# A nanobody against a bacterial PD(D/E)XK endonuclease domain

The binder covered a surface built around the target's C-terminal helix, the loop leading into it and a neighboring strand and helix, a patch that mixes lysines and glutamates with nonpolar side chains. The target was a bacterial PD(D/E)XK endonuclease domain-containing protein, and the binder a 126-residue nanobody. All structures and outcomes here were computed predictions, untested by experiment.

Target sequence: MDKNSIGIAGEMRVCAEFLKKGYSASITFGNAKATDIIVTSATGRYLRVEVKTSRNGKTFMTGFFPKYTDSTVPHPDLWVFYLPDKELSSSGDRFFIATHSEVEQMQLSVNKGNKTERGKGADNIPLKAMLQYPYEDQWEKAGKLLK

Starting nanobody: QVQLQESGGGLVQAGGSLRLSCAASGSTIKNSALGWYRQAPGKEREFVAGINFINSTGYADSVKGRFTISRDNAKNTVYLQMNSLKPEDTAVYYCAVDKLPFLDVSELRESWYDYWGQGTQVTVSS

In silico complex, binder last:
Amino acid sequence: MDKNSIGIAGEMRVCAEFLKKGYSASITFGNAKATDIIVTSATGRYLRVEVKTSRNGKTFMTGFFPKYTDSTVPHPDLWVFYLPDKELSSSGDRFFIATHSEVEQMQLSVNKGNKTERGKGADNIPLKAMLQYPYEDQWEKAGKLLK
Amino acid sequence: QVQLQESGGGLVQAGGSLRLSCAASGSTIKNSALGWYRQAPGKEREFVAGINFINSTGYADSVKGRFTISRDNAKNTVYLQMNSLKPEDTAVYYCAVDKLPFLDVSELRESWYDYWGQGTQVTVSS
């Protein structure tokens, strides 16, 4: 499966999880889109959700500091990190949910305090680092952020 | 389901100290955000102190430097050490738990805490 198809499949998979859990969620499309998923409340509040799918089962490519040190780039409210089951069973799929500031803190920890400059490298979070945080299956963070 | 029980309240003279405890049962608090709130008669309940799952803490300005929040995950308990107590600290003190592992206690929203204790009275006399 090519890189673009993996990303789209991950966004669809995560959006389906939000819908199954009773959230109003929509996938966004477009080459210059700022966010992958919009989750809304009945009162008109919304969250920008960023999805990162692991392609190798070992890392999540965040691109955090090169992208978000640009003050013109809107920040996601929430990130969902999708680890597909290597046997492609939906029951083996794993998800890690963190706010934008929580992802920043993880990325700084992984980088040993270095904020990667645009054009000087790519940020990623290894699965082993993600597993040191209690972010697995924390879907209800979306509900609290929408309050 | 988490159940919370505060203890350690009572009557103390101004300048004194008290240590409040909040024992949790029904689930572990190790990945939770925990807070202490207080409510004086005729006033709205207000934030006092919070602690997140990595032991980062936040305090209301009125108590900073005098109160210390801490936790003992092995005992499933959160504490509030209150020093240099003043009459304006007189209130019912509540502990509260947000089961979700949010990092930033400085943006505590009272509505995020799903589980609350029954409260313990602290009375500071002059």

Numbering runs sequentially along each chain, without an antibody scheme. Edits always refer to the binder, and each round was built on and compared with the incumbent, the best design up to then.

## CDR3 along the C-terminal helix

Round 1 was F102E+L103I. The binder's Phe102 had rested against target Thr99, Lys141, Lys144 and Leu145, while its Leu103 touched target Glu102 and Gln105 and hydrogen-bonded to that glutamate through its backbone. Binding-wise, the variant was predicted to be severely impaired, with no reliable docking. Lysines might seem to invite a glutamate, but their long stems are nonpolar, and burying a charge among them and a leucine was probably costly.

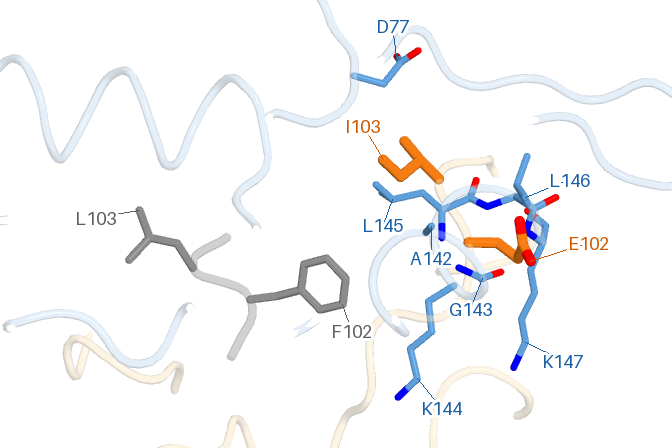
F102E+L103I on the incumbent's pose near target Lys144, Leu145 and Lys147, with old side chains in gray, new ones in orange and target residues in blue. In every panel, a dashed line is a polar contact in that particular model; the text counts only contacts that most of the models share.

Round 2 tried L100P+W112R. The binder's Leu100 had lain on target Glu140, Lys141 and Lys144. Its Trp112 covered target Lys144 and Leu145, with hydrogen bonds to that lysine. Following these edits, the binder was expected to bind far less tightly. No convincing complex emerged. Proline could have bent the loop, and arginine would have brought positive charge against a lysine.

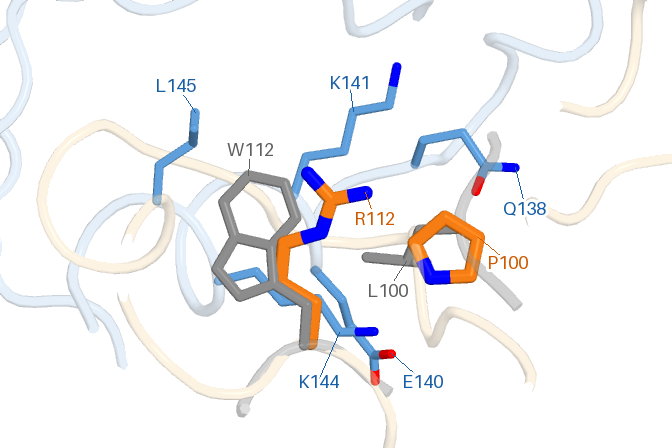
L100P+W112R on the incumbent's pose, beside target Glu140, Lys141, Lys144 and Leu145.

## The margins of CDR2 and CDR3

Round 3 made N55G+E107L, at CDR2 and CDR3 positions that had no consistent contact with the target. This variant was a keeper, predicted to bind better, and became the incumbent. Neither new residue held a contact either, so the interface did not explain the gain. An effect on loop shape was possible, since glycine permits unusual turns.

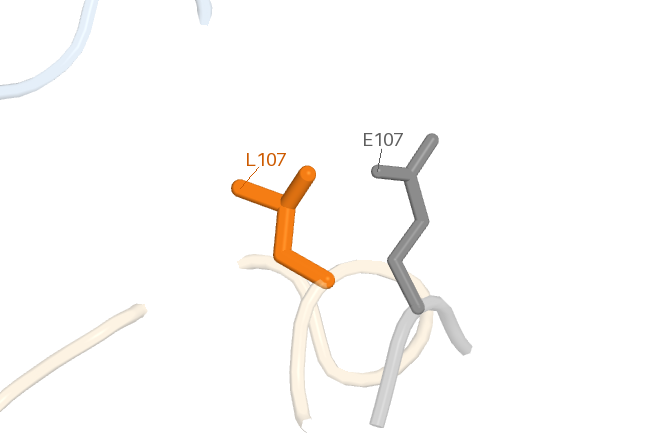
E107L, with no target residue near enough to be drawn.

Round 4 was D104H+S111K. The binder's Asp104 had only grazed target Ser101, and its Ser111 made a backbone hydrogen bond to target Lys147. Judged against the incumbent, the pair conferred greatly diminished predicted binding, and the binder's placement became uncertain. Removing an acid and adding a lysine may have suited this lysine-rich surface poorly, or disturbed the loop's fold.

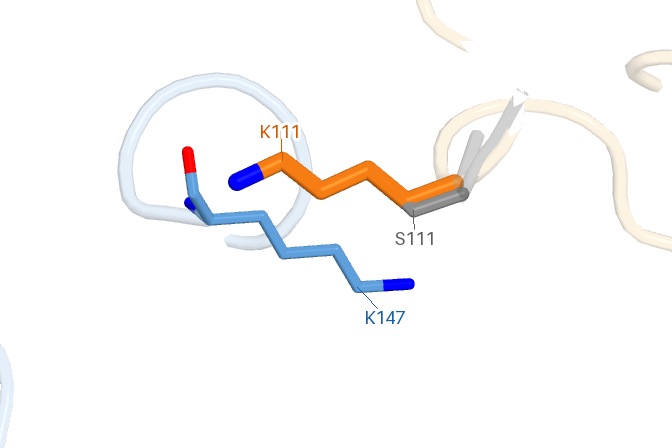
S111K on the incumbent's pose, next to target Lys147.

## The surface around target Lys141 and Lys144

Round 5 combined L100K+F102S. The binder's Leu100 and Phe102 had both leaned on target Lys141 and Lys144, the leucine also reaching Glu140 and the phenylalanine Thr99 and Leu145. The model's verdict was badly impaired binding, without a dependable pose. Serine probably left the ring's space empty, and any attraction of the new lysine to target Glu140 had to compete with repulsion from the target's lysines.

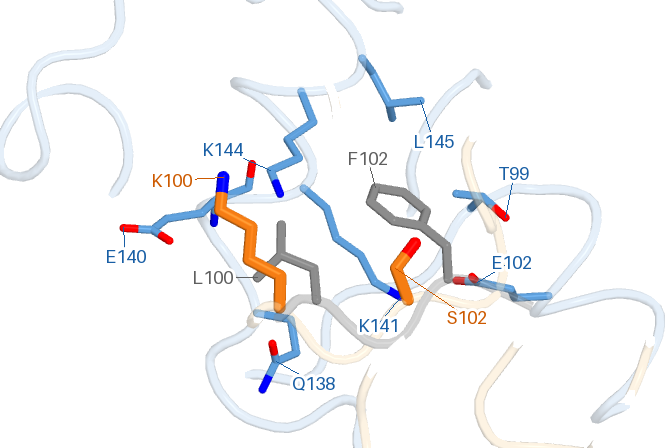
L100K+F102S on the incumbent's pose, with target Thr99, Glu140, Lys141, Lys144 and Leu145.

Round 6 tested F102L+D114S, changing the same ring along with the binder's Asp114, which had formed a salt bridge with target Lys144. The predicted result for binding was a large loss relative to the incumbent. The complex could not be placed with confidence. Leucine kept the nonpolar character but not the flat shape, while serine gave up the charge, and either could have been responsible.

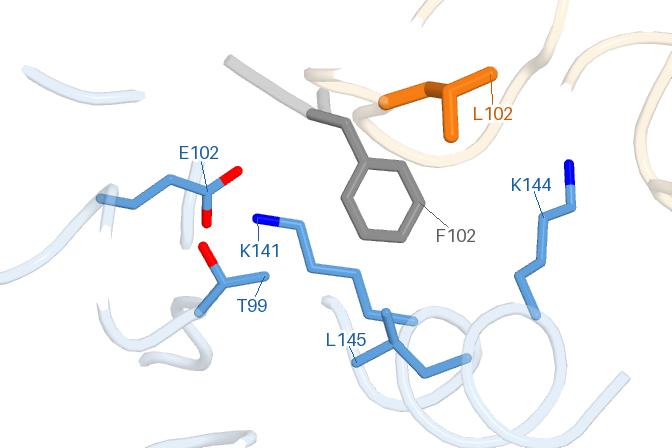
F102L on the incumbent's pose, among target Thr99, Lys141, Lys144 and Leu145.

Round 7 was D98N+D114G. Both binder aspartates had been salt-bridged to target Lys144, and Asp98 also lay against it. In binding terms, the variant was predicted to be heavily impaired, and it found no settled pose. Asparagine nearly matches aspartate in shape, and the nonpolar contact residues were unedited, which pointed toward charge pairing at Lys144 as important. Extra flexibility from glycine may also have contributed.

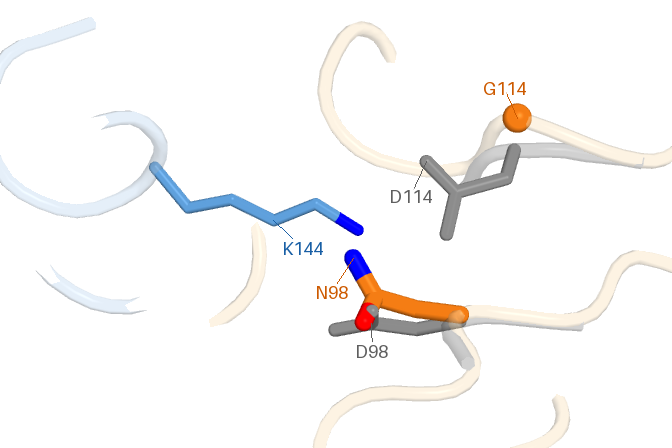
D98N+D114G on the incumbent's pose, beside target Lys144.

Round 8 paired F102R+S111N. The binder's Phe102 had occupied the patch between target Thr99 and the helix, and its Ser111 backbone had bonded to target Lys147. With these edits, the binder was expected to hold the target much less tightly. There was no trustworthy structure to inspect, but arginine would have put positive charge beside target Lys141 and Lys144.

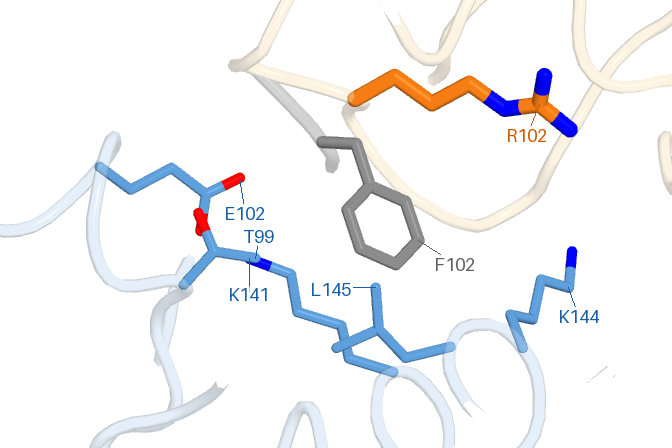
F102R on the incumbent's pose, with target Thr99, Glu102, Lys141, Lys144 and Leu145.

Round 9 tried F102Y+D114Y, again at the ring that touched target Leu145 and at a salt-bridge partner of target Lys144. This variant was one to drop, predicted to bind far worse, with no clear docking. Tyrosine at 102 added only a hydroxyl, which may have lacked room or a partner. At 114 it replaced a compact acid with a bulky neutral ring, which alone might have explained the loss.

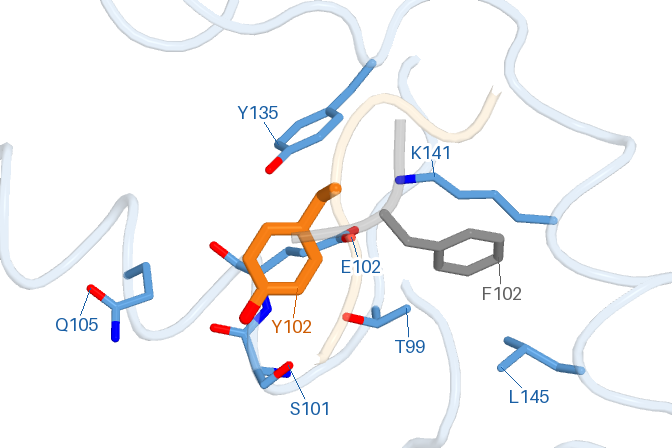
F102Y on the incumbent's pose, near target Thr99, Glu102, Lys141 and Leu145.

Round 10 was P101G+F102Y. Next to Phe102, the binder's Pro101 had nestled against target Pro134, Gln138 and Lys141, with a backbone hydrogen bond to that lysine. Compared with the incumbent, the pair gave sharply diminished predicted binding and an unreliable pose. Glycine would have removed both the proline's contact surface and its stiffness. Tyrosine had again come with a disruptive partner, so its own effect remained unknown.

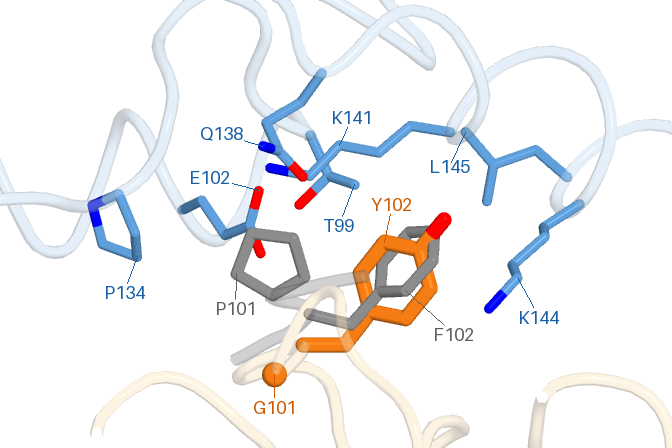
P101G+F102Y, with target Thr99, Pro134, Gln138, Lys141, Lys144 and Leu145.

## The target's Pro134 loop and the helix beside it

Round 11 made N31S+F53V. The binder's Asn31, in CDR1, had touched target Pro134, and its Phe53, in CDR2, had covered target Pro134 and Tyr135. The model returned strongly impaired binding and could not settle on a complex. Aromatic rings stack well on proline and tyrosine, and the shorter side chains probably fell short of this loop.

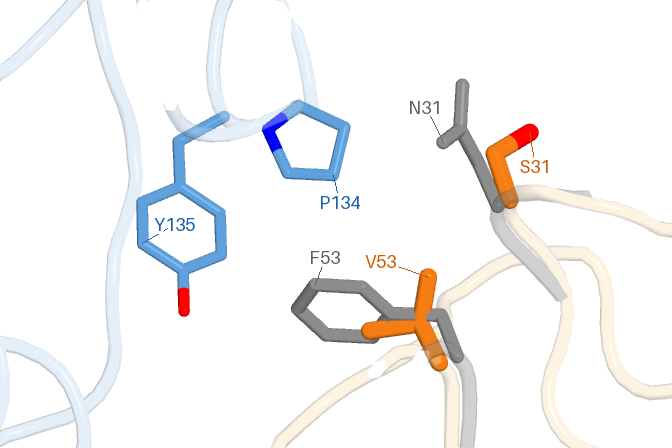
N31S+F53V on the incumbent's pose, facing target Pro134 and Tyr135.

Round 12 tested D98Y+P101K. The binder's Asp98 had paired with target Lys144, and its Pro101 had spanned target Pro134, Gln138 and Lys141. For binding, the computed result was a steep loss against the incumbent, with no credible pose. The variant gave up a salt bridge and set a flexible cation beside target Lys141, both plausibly unfavorable.

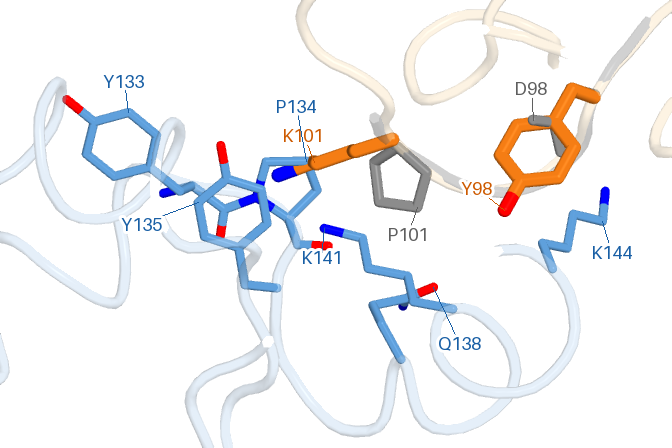
D98Y+P101K on the incumbent's pose, with target Pro134, Gln138, Lys141 and Lys144.

## The flanks of the site

Round 13 was D98W+R109P. Besides the Asp98 salt bridge to target Lys144, it involved the binder's Arg109, which had hydrogen-bonded to the backbone of target Lys147 while sitting near the like charge of target Arg45. Predicted binding was severely impaired, and the docking was uncertain. Any relief from that repulsion was apparently outweighed, perhaps by the lost salt bridge and hydrogen bond or by proline distorting CDR3.

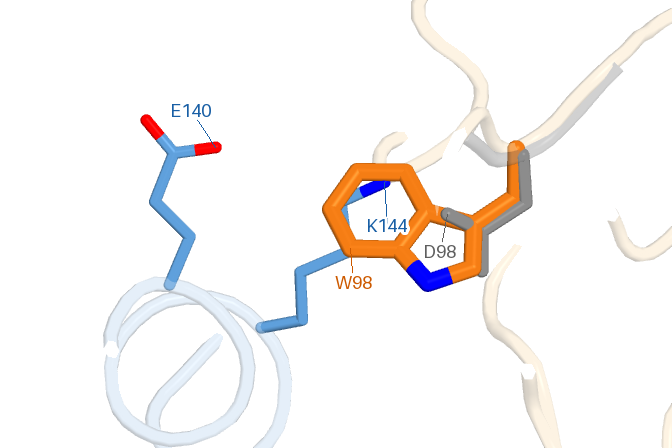
D98W on the incumbent's pose, near target Glu140 and Lys144.

Round 14 tried L103S+R109K. The binder's Leu103 had lain against target Glu102 and Gln105, its backbone bonded to the glutamate, and its Arg109 had reached the backbone of target Lys147. Following these edits, the binder was predicted to bind more tightly, and it became the incumbent. Ser103 kept the backbone bond and gained a hydrogen bond to target Gln105. Lys109 preserved both the bond to target Lys147 and the proximity to target Arg45. A small polar residue plausibly suited this polar edge, though the edits were never separated.

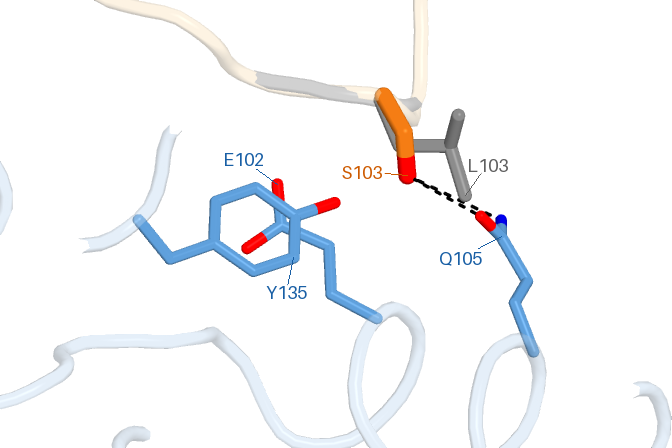
L103S, beside target Glu102, Gln105 and Tyr135.

Round 15 was N31G+S111G, replacing the binder residues that touched target Pro134 and bonded to target Lys147, respectively. The variant was a drop, expected to bind much worse. Neither glycine kept a stable contact, and the interface shifted. The binder's Leu100 left target Lys141, and its Trp112 lost target Leu145 and its bond to the Lys144 backbone, leaning on Lys147 instead. New contacts from binder Asp104 to target Ser101 and from binder Leu107 to target Leu145 did not compensate. Glycine can still make backbone bonds, so their loss at 111 suggested a loosened loop.

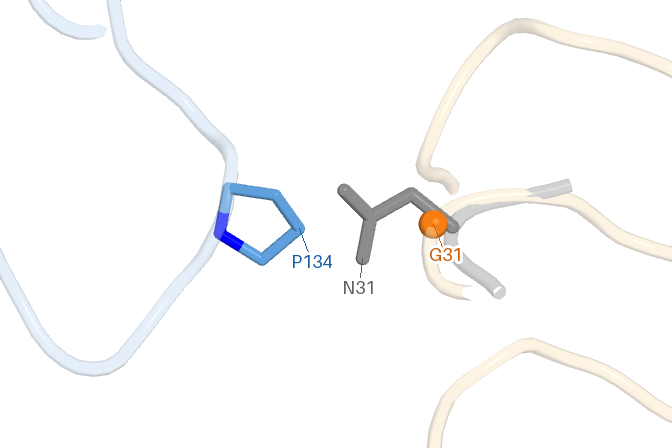
N31G, next to target Pro134.

Round 16 made F53Y+W112F. The binder's Phe53 had covered target Pro134 and Tyr135. Its Trp112 had rested on target Lys144 and Leu145, hydrogen-bonding to the lysine through both backbone and side chain. Judged against the incumbent, the pair conferred improved predicted binding and was carried forward. Tyr53 kept its packing and added a hydrogen bond to target Tyr135. Phe112 kept its packing and backbone bond, giving up the side-chain one. The binder's Pro101 now also reached target Tyr135, and its Leu107 met target Leu145. The added bond and a snugger fit were both reasonable explanations.

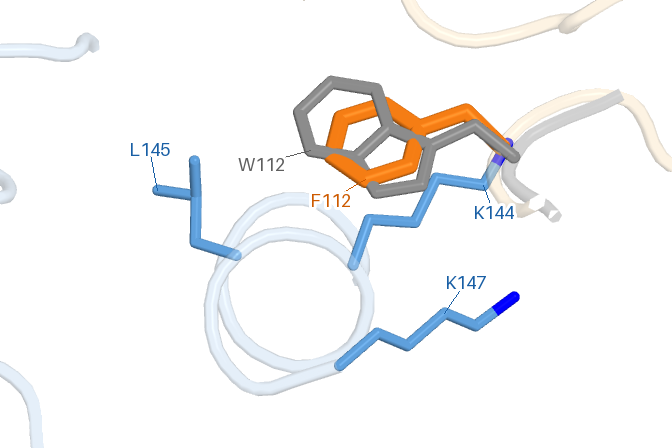
W112F, with target Lys144, Leu145 and Lys147.

Round 17 was Y53S+P101I. The binder's Tyr53 and Pro101 had both pressed on target Pro134 and Tyr135, with the tyrosine bonded to Tyr135 and the proline also contacting target Gln138 and Lys141. The model indicated greatly impaired binding, with no well-defined complex. Serine retained a hydroxyl but lacked the ring's reach, and isoleucine could not restrain the backbone as proline did.

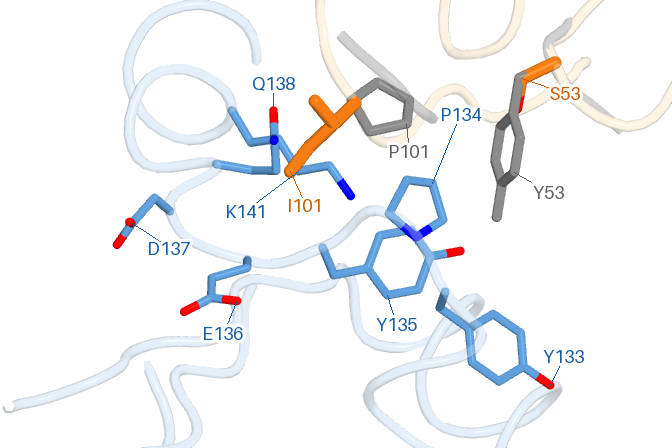
Y53S+P101I on the incumbent's pose, with target Pro134, Tyr135, Gln138 and Lys141.

## The whole interface

The best design came from round 16 and carried F53Y+N55G+L103S+E107L+R109K+W112F. It was predicted to bind far better than the start, with a confidently modelled interface, although the bonds from binder Ser103 to target Gln105 and from binder Lys109 to target Lys147 no longer featured.

Final nanobody: QVQLQESGGGLVQAGGSLRLSCAASGSTIKNSALGWYRQAPGKEREFVAGINYIGSTGYADSVKGRFTISRDNAKNTVYLQMNSLKPEDTAVYYCAVDKLPFSDVSLLKESFYDYWGQGTQVTVSS

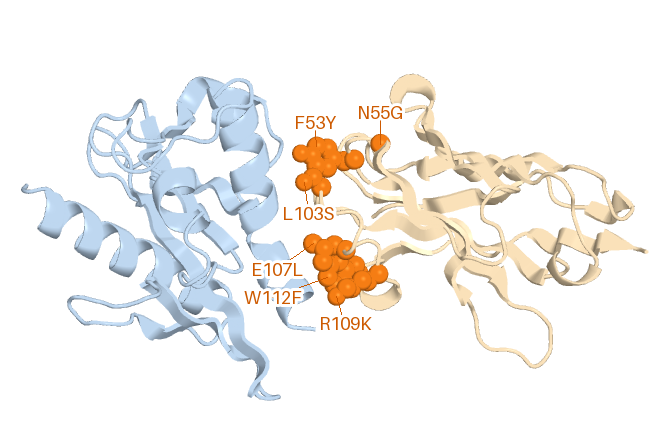
The whole final complex, with the target in pale blue, the binder in pale orange and side chains that differ from the start as orange spheres.

Every edit came in a pair, so the preferences at single positions were inferences. The predictions favored surrounding target Lys144, with binder Asp98 and Asp114 meeting its charge and Leu100, Phe102 and Phe112 covering its stem and the nearby helix. They favored a rigid Pro101 between that helix and the target's loop, and an aromatic residue at binder position 53, tyrosine in the best design, over target Pro134 and Tyr135. At the edges, they favored keeping binder Asn31 and Ser111, and accommodated a small polar residue at 103 and leucine at 107.

They disfavored variants that neutralized those aspartates, added positive charge near the target's lysines, replaced Pro101 or Phe102, or traded the ring at 53 for a small side chain. The predicted gains came from edits around the CDR3 core that left its charges and its Leu100 to Phe102 stretch intact.